User: The target is a pyrin domain-containing protein from Durocryptodira.

Target sequence: MSRKTPTDVLLQGLEDLAEQDFKKFIHKLPEFVFDDKPSIPWSKLEKADRIDAARLLKEHYGQESAVAVAIKIFSTLNLNNSAVKLEQEKETGKKIQSDSDS

Starting minibinder: SNSSPPVLFAKFKDKLRPYGEENARKEGKSAIQVKLEVLRDIEISDFNEAARKARRRRGKGASDDELADDIAEILIAKHERRKAARAAAQQ

Folding the sequences together gives this model.
Amino acid sequence: MSRKTPTDVLLQGLEDLAEQDFKKFIHKLPEFVFDDKPSIPWSKLEKADRIDAARLLKEHYGQESAVAVAIKIFSTLNLNNSAVKLEQEKETGKKIQSDSDS
Amino acid sequence: SNSSPPVLFAKFKDKLRPYGEENARKEGKSAIQVKLEVLRDIEISDFNEAARKARRRRGKGASDDELADDIAEILIAKHERRKAARAAAQQ
């Protein structure tokens, strides 16, 4: 049984983006502001590659929340295939215990 | 406070699963597509407002699951209103 961590799922989703879509994603991150939690500052994102971005998201939001934020931004950017794929990969990771009734 | 807003956001997203499954058949879409339409319709400011409202109504003792349920209810209702408005405008 193989498991992907939430960070692995996130990185794969970012790696699959065309370069222009990755740039749009990066530019959306400073705008993603929760109450009581400042966004990731542009100074950290300016030169981030996809590996850096996945790490920054995980460190800033936590593993599970980073994936949720990424899915929301993909949806906002109308990157629907990327959003579906990332959500499917997340749900596939959760189906490991499908035989729970015993 | 109970949990950080990013944690509640992730839990809110997971609470959309029953809505997605219920409405998938009605709309000829996958459950994931229905969930993603809700996420696209809401802004992060909508989530922040819903979380504040849920906390105000529940008080200090609320669990993350209770808060996430309330947030989902609020934001699904908002999605439904926006979806109906779009359908009317396209007729």

All structures, and all effects of a change on binding, are computed rather than measured.

The first mutant changes binder proline 6 to alanine and leucine 36 to phenylalanine. Pro6 touches the target's Phe34, Lys37 and Tyr61, with a backbone hydrogen bond to Ser65, and Leu36 rests on target Ala83 and Val84. Does this pair favour or disfavour binding?

Advisor: It disfavours predicted binding, so the starting design remains the parent. Ala6 loses target Lys37, while Phe36 adds target Ile71 and Glu87. Losing proline's rigidity or introducing a bulky ring could be responsible, but the two cannot be separated here.

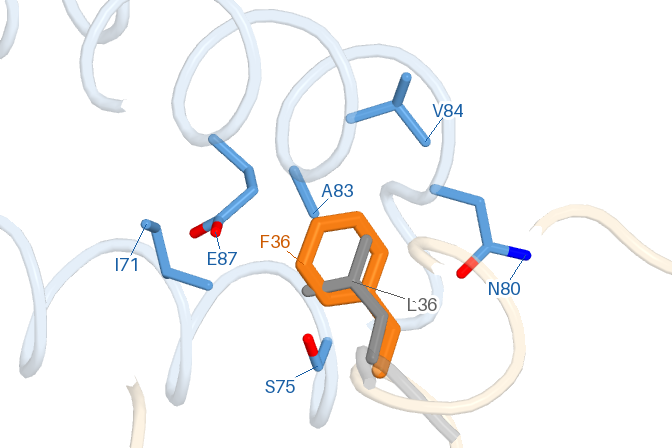
Leucine 36 to phenylalanine near target Ile71, Ala83, Val84 and Glu87, with the old side chain gray, the new one orange and target residues blue. Each close-up shows one of several predicted models, with close polar atoms joined by dashes; some don't hold up in repeat predictions, and the text doesn't count them.

User: Binder Leu39 makes a backbone hydrogen bond to target Lys72. Does leucine 39 to glutamate make a better binder?

Advisor: No, a worse one in the predictions. The bond survives, but the new carboxylate lies near target Glu87, which loses its salt bridge to binder Lys13. Charge repulsion probably contributes.

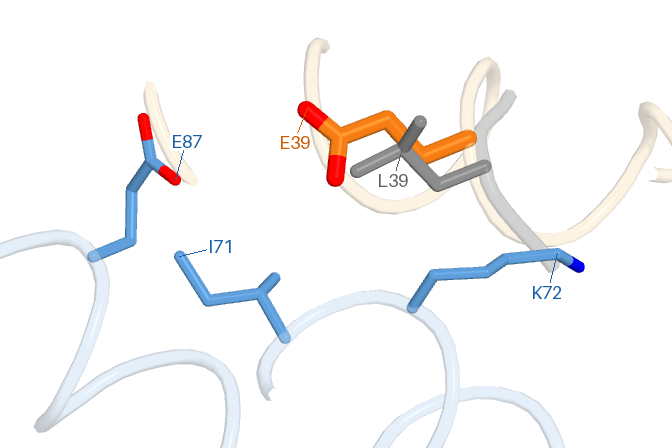
Leucine 39 to glutamate, with target Ile71, Lys72 and Glu87.

User: Binder Pro5 touches target Phe34, and Leu36 meets target Ala83 and Val84. Does changing proline 5 to leucine and leucine 36 to valine hurt binding?

Advisor: No, it is predicted to help, and this mutant becomes the parent. Leu5 spreads across target Phe34, Asp35 and Asp36 and forms a backbone hydrogen bond to Asp36, while Val36 keeps the same partners. The fuller contact with the target's loop may explain the gain, although neither change appears alone.

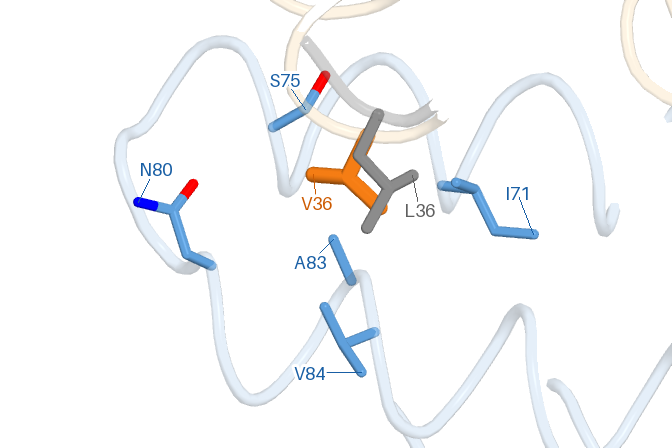
Leucine 36 to valine, facing target Ala83 and Val84.

User: Binder Lys13 lies against target Ala68 and Ile71, forms a salt bridge with Glu87 and sits near Lys90. Comment on whether lysine 13 to isoleucine favours or disfavours binding.

Advisor: It favours modelled binding, and the parent now carries it too. Ile13 retains only the contact with target Ala68. Placing a hydrophobic group there and removing a positive charge near target Lys90 seem to outweigh the lost salt bridge.

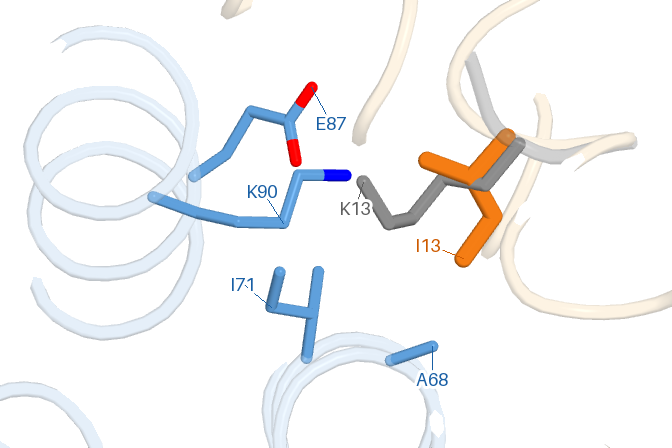
Lysine 13 to isoleucine, among target Ala68, Ile71, Glu87 and Lys90.

User: Binder Leu5 covers target Phe34, Asp35 and Asp36. Does leucine 5 to tyrosine improve the binder?

Advisor: No, predicted binding is about the same, so the parent keeps leucine. Tyrosine meets the same residues and preserves the backbone hydrogen bond, its ring apparently adding little.

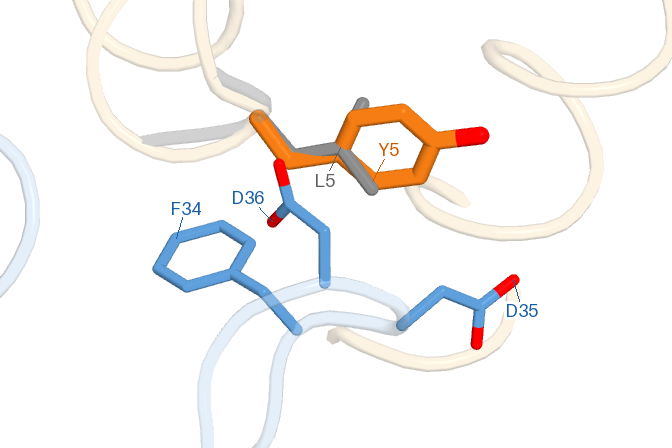
Leucine 5 to tyrosine, beside target Phe34, Asp35 and Asp36.

User: Binder Ala10 grazes target Glu64, Ser65 and Ala68, while Ile32 lies along target Val84, Glu87, Gln88 and Glu91. Do alanine 10 to serine and isoleucine 32 to valine hurt binding?

Advisor: No, computed binding is essentially unchanged, and the parent stands. Ser10 stays at the margin, and the shorter Val32 gives up target Gln88 and Glu91, suggesting that those outer contacts are dispensable.

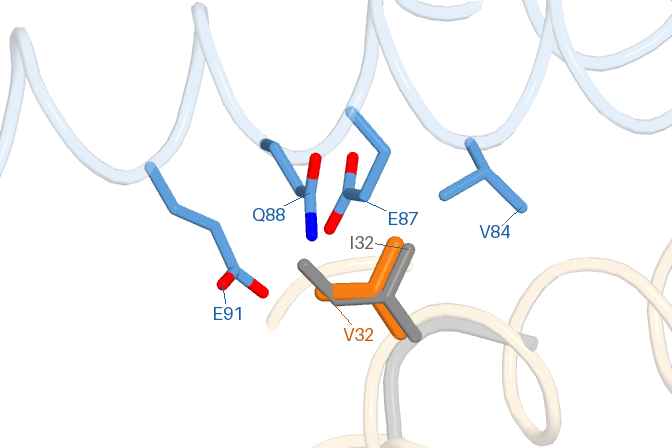
Isoleucine 32 to valine, with target Val84, Glu87, Gln88 and Glu91.

User: Back at binder Leu5, on the target loop from Phe34 to Asp36, does leucine 5 to asparagine favour or disfavour binding?

Advisor: It is predicted to do neither. Asn5 loses contact with target Asp35 but keeps Phe34, Asp36 and the backbone hydrogen bond. Since a small polar residue serves, the backbone may matter more here than hydrophobic bulk.

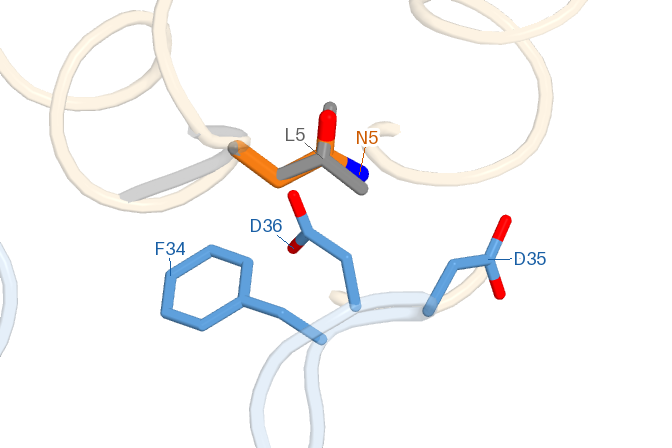
Leucine 5 to asparagine, alongside target Phe34, Asp35 and Asp36.

User: Binder Ile13 rests on target Ala68. Does isoleucine 13 to leucine make a better binder?

Advisor: No, the two are comparable in the predictions, and isoleucine stays. Leu13 also meets target Ala68, and binder Leu39 settles against target Lys72. The branching of this hydrophobic side chain seems unimportant.

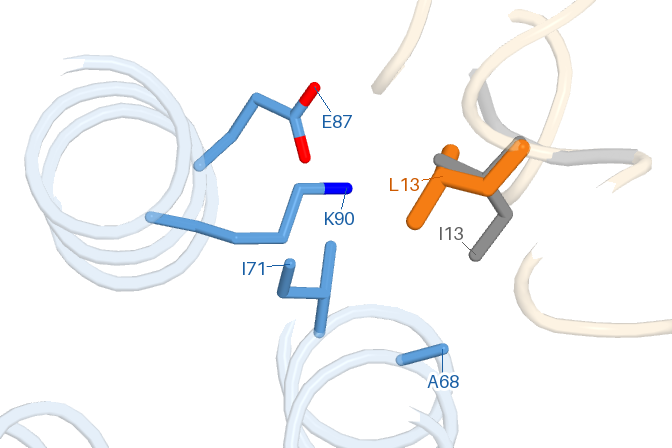
Isoleucine 13 to leucine, near target Ala68 and Ile71.

User: Binder Leu5 contacts target Phe34 through Asp36, and Ile44 sits against target Phe32 and Phe34. Do leucine 5 to phenylalanine and isoleucine 44 to leucine hurt binding?

Advisor: No, modelled binding holds steady, though neither change is carried forward. Phe5 reproduces leucine's contacts, and Leu44 adds target Val33. Both isomers at 44 probably cover the target's aromatic rings about equally well.

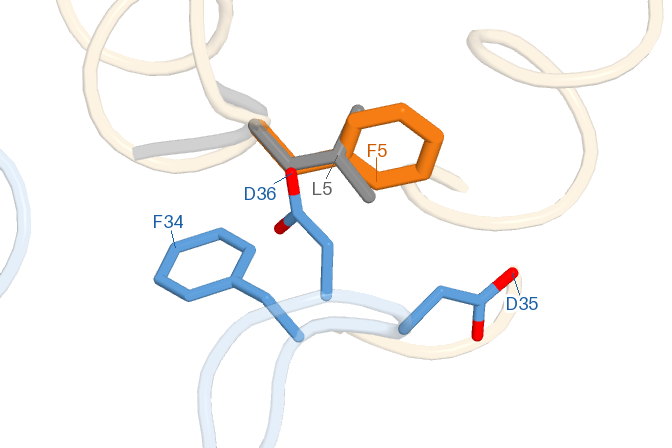
Leucine 5 to phenylalanine, with target Phe34, Asp35 and Asp36.

User: Binder Ser4, in a loop, only brushes target Asp36. Comment on whether serine 4 to threonine favours or disfavours binding.

Advisor: It does neither, according to the predictions. Thr4 is just as peripheral, so its extra methyl group presumably has little to engage.

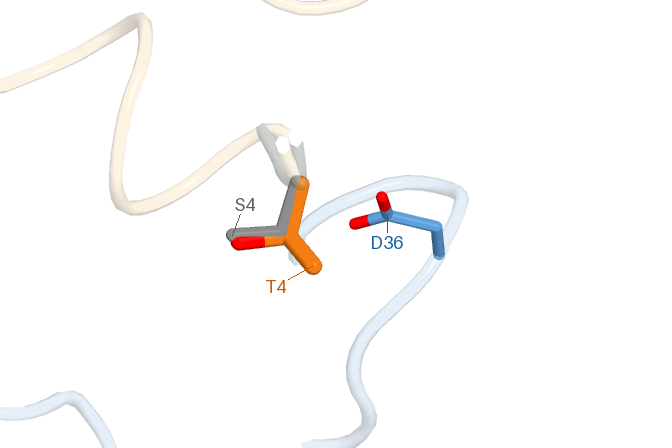
Serine 4 to threonine, near target Asp36.

User: Binder Leu39 has its backbone bond to target Lys72. Binder Asn48 lies against target Phe34 and Asp35 and hydrogen bonds to the backbone of Val33 and Asp35. Do leucine 39 to tryptophan and asparagine 48 to aspartate make a better binder?

Advisor: No, the prediction is a far worse one. Trp39 reaches target Ile71 and Glu87, while Asp48 loses the bond to target Val33 and puts a negative charge beside Asp35. Binder Phe9 also loses target Phe32. Aspartate lacks asparagine's hydrogen bond donor, and tryptophan may crowd the interface, so either could contribute.

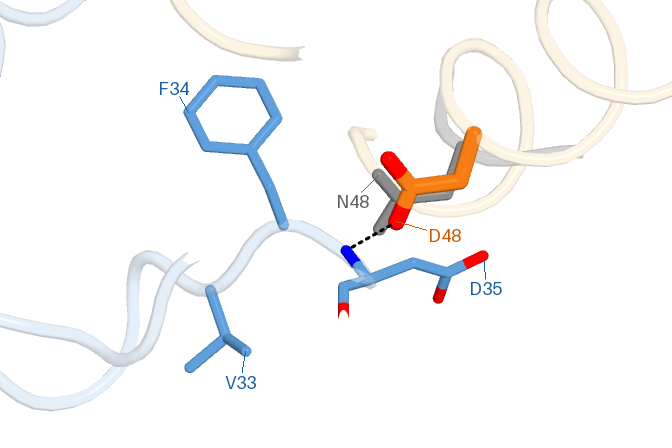
Asparagine 48 to aspartate, facing target Val33, Phe34 and Asp35.

User: In the parent, Arg40 touches target Ser75 and hydrogen bonds to target Asn80. Does arginine 40 to serine hurt binding?

Advisor: No, expected binding is essentially unchanged. Ser40 only skims target Lys72, Ser75 and Asn80, which suggests that arginine's contacts contribute little overall.

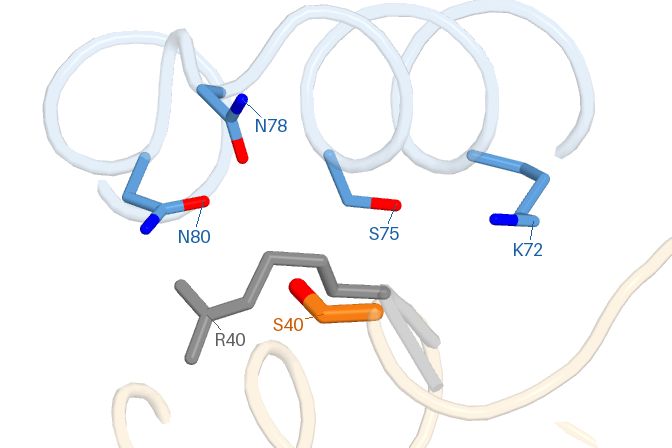
Arginine 40 to serine, with target Lys72, Ser75, Asn78 and Asn80.

User: Binder Asn48 bonds to the target backbone at Val33 and Asp35, and binder Arg52 forms a salt bridge with that aspartate. Do asparagine 48 to tyrosine and arginine 52 to asparagine favour or disfavour binding?

Advisor: They strongly disfavour predicted binding. Tyr48 bonds to the backbone of target Val33 and Phe34 instead, Asn52 finds no lasting partner, and binder Phe9 loses target Phe32. The large ring may disturb the fit against the loop, but its effect is mixed with that of the change at 52.

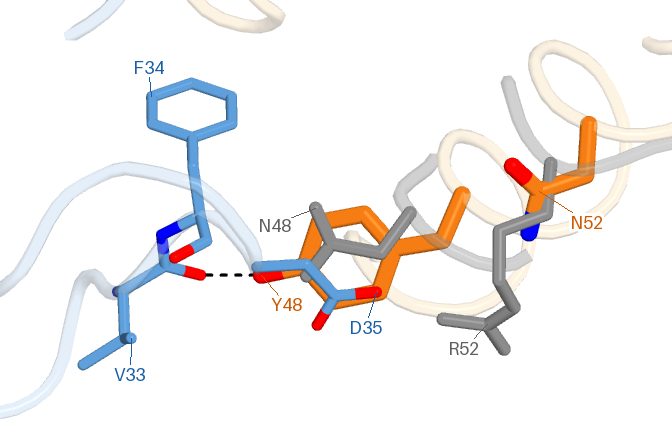
Asparagine 48 to tyrosine and arginine 52 to asparagine, beside target Val33, Phe34 and Asp35.

User: Binder Val36 sits on target Ala83 and Val84. Does valine 36 to isoleucine improve the binder?

Advisor: No, computed binding is no different, and valine stays. Ile36 touches the same pair, so a small aliphatic side chain appears sufficient.

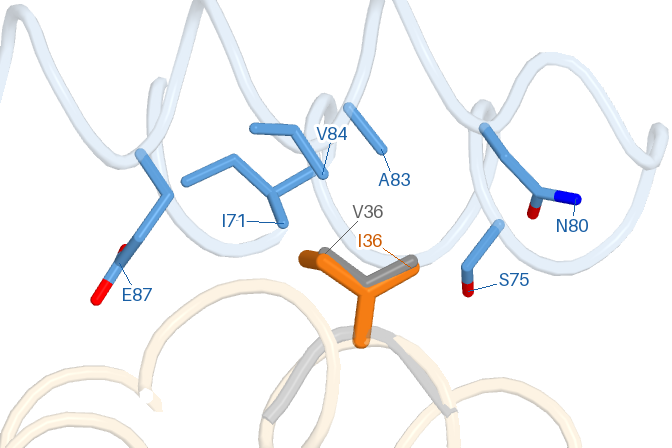
Valine 36 to isoleucine, opposite target Ala83 and Val84.

User: Binder Arg52 pairs with target Asp35. Does arginine 52 to leucine, on its own, hurt binding?

Advisor: No, predicted binding is about the same, although Leu52 makes no stable contact with the target. The salt bridge looks expendable. That points to Tyr48 as the likelier problem in the earlier pair, though position 52 holds asparagine there.

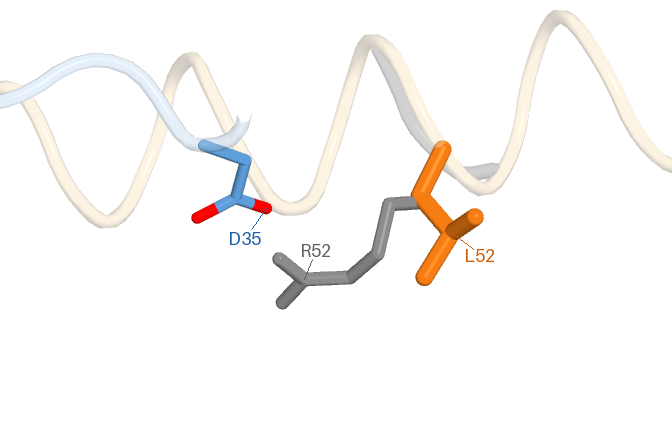
Arginine 52 to leucine, near target Asp35.

User: Binder Ile13 touches target Ala68, and binder Lys35 forms salt bridges with target Glu87 and Glu91, close to Lys90. Comment on whether isoleucine 13 to valine with lysine 35 to methionine favours or disfavours binding.

Advisor: The pair does neither in the predictions. Val13 hardly reaches the target, and Met35 lies against target Glu87 without either salt bridge. These charge pairs may be worth little, or their loss may be offset by less repulsion from target Lys90.

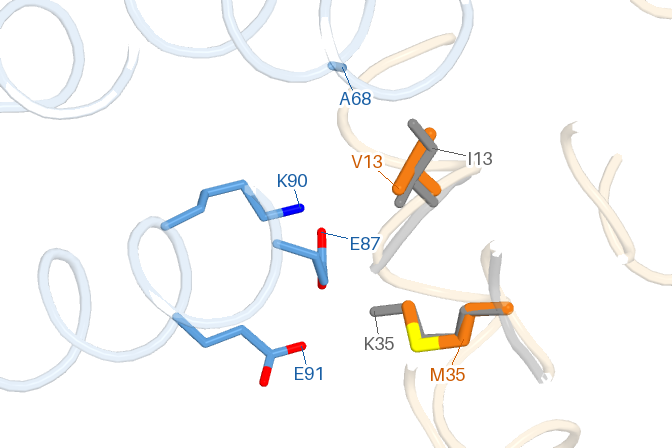
Lysine 35 to methionine and isoleucine 13 to valine, with target Ala68, Glu87, Lys90 and Glu91.

User: Binder Leu39 engages target Lys72 through a backbone hydrogen bond. Does leucine 39 to aspartate make a better binder?

Advisor: No, modelled binding is much worse. Asp39 keeps the bond and rests against target Lys72, while binder Ile13 loses target Ala68. The contacts alone hardly explain so large a drop. As with glutamate, a carboxylate may be costly where leucine supplies a hydrophobic surface, even with a lysine nearby.

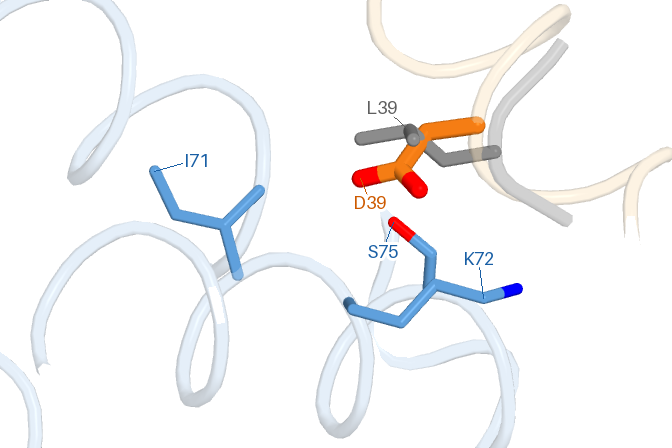
Leucine 39 to aspartate, beside target Ile71, Lys72 and Ser75.

User: Binder Val36 meets target Ala83 and Val84, and Asn48 bonds to the target backbone at Val33 and Asp35. Do valine 36 to tyrosine and asparagine 48 to leucine hurt binding?

Advisor: Yes, they are predicted to hurt it badly. Tyr36 trades target Ala83 for Phe74 and Ser75. Leu48 still touches target Phe34 and Asp35 but makes neither hydrogen bond. Excess bulk at 36 and the missing amide at 48 are both plausible causes.

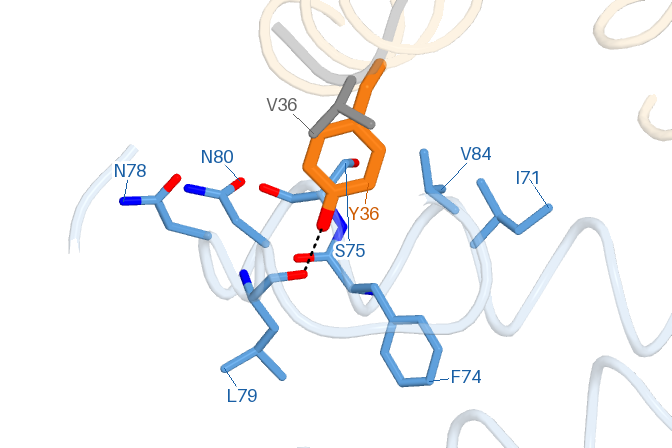
Valine 36 to tyrosine, among target Phe74, Ser75 and Val84.

User: Binder Ser4 lightly touches target Asp36, and Leu39 has its backbone bond to target Lys72. Do serine 4 to lysine and leucine 39 to tryptophan favour or disfavour binding?

Advisor: They greatly disfavour computed binding. Lys4 gains a backbone hydrogen bond to target Asp36 and Trp39 adds target Ile71, so the new contacts do not account for the decline. Both mutants containing Trp39 fare very poorly, which casts suspicion on its size without isolating it.

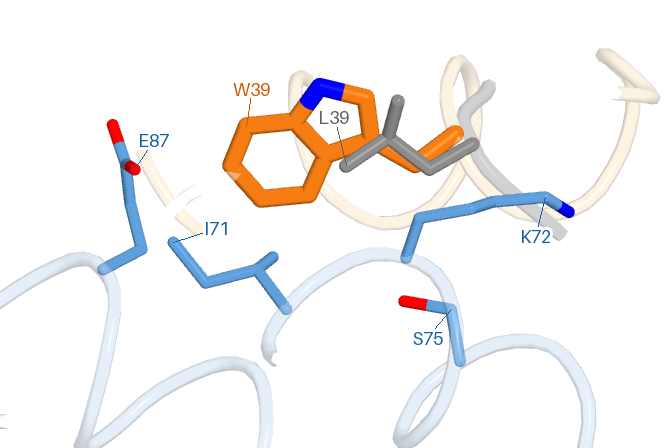
Leucine 39 to tryptophan, with target Ile71, Lys72, Ser75 and Glu87.

User: Which design is best overall, and what does this target want from a binder?

Advisor: The best is the current parent, which carries proline 5 to leucine, lysine 13 to isoleucine and leucine 36 to valine. It is predicted to bind far better than the starting design, with a confidently modelled interface.

Final sequence: SNSSLPVLFAKFIDKLRPYGEENARKEGKSAIQVKVEVLRDIEISDFNEAARKARRRRGKGASDDELADDIAEILIAKHERRKAARAAAQQ

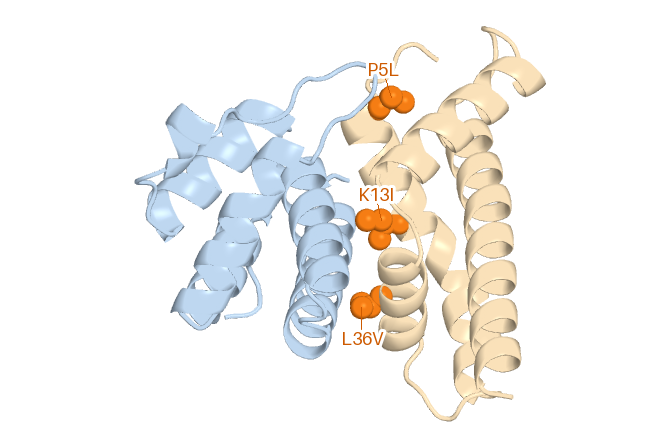
The final complex, with the target pale blue, the binder pale orange and the side chains that differ from the start as orange spheres.

The predictions favour a binder that covers the target's loop from Phe32 to Asp36 together with the neighbouring helices. Binder Pro6, Phe9, Ile44 and Phe47 gather hydrophobic side chains around target Phe34, although their individual contributions are untested. Position 5 accepts leucine, tyrosine, phenylalanine or asparagine, all making a backbone hydrogen bond to target Asp36 that proline lacks. At 48, asparagine seems best suited to bonding with the loop's backbone: mutants with aspartate, tyrosine or leucine there are far worse, though each has a second change.

Against the helices, the predictions favour an aliphatic residue over lysine at binder position 13, isoleucine or valine at 32 and 36, and leucine at 39, with backbone hydrogen bonds from 39 and 42 to target Lys72. The charged binder side chains at 35, 40 and 52 can each be replaced with little predicted effect. The clearest thing to avoid is an acidic residue at 39, followed, less certainly, by tryptophan at 39, an aromatic ring at 36 and the loss of Asn48.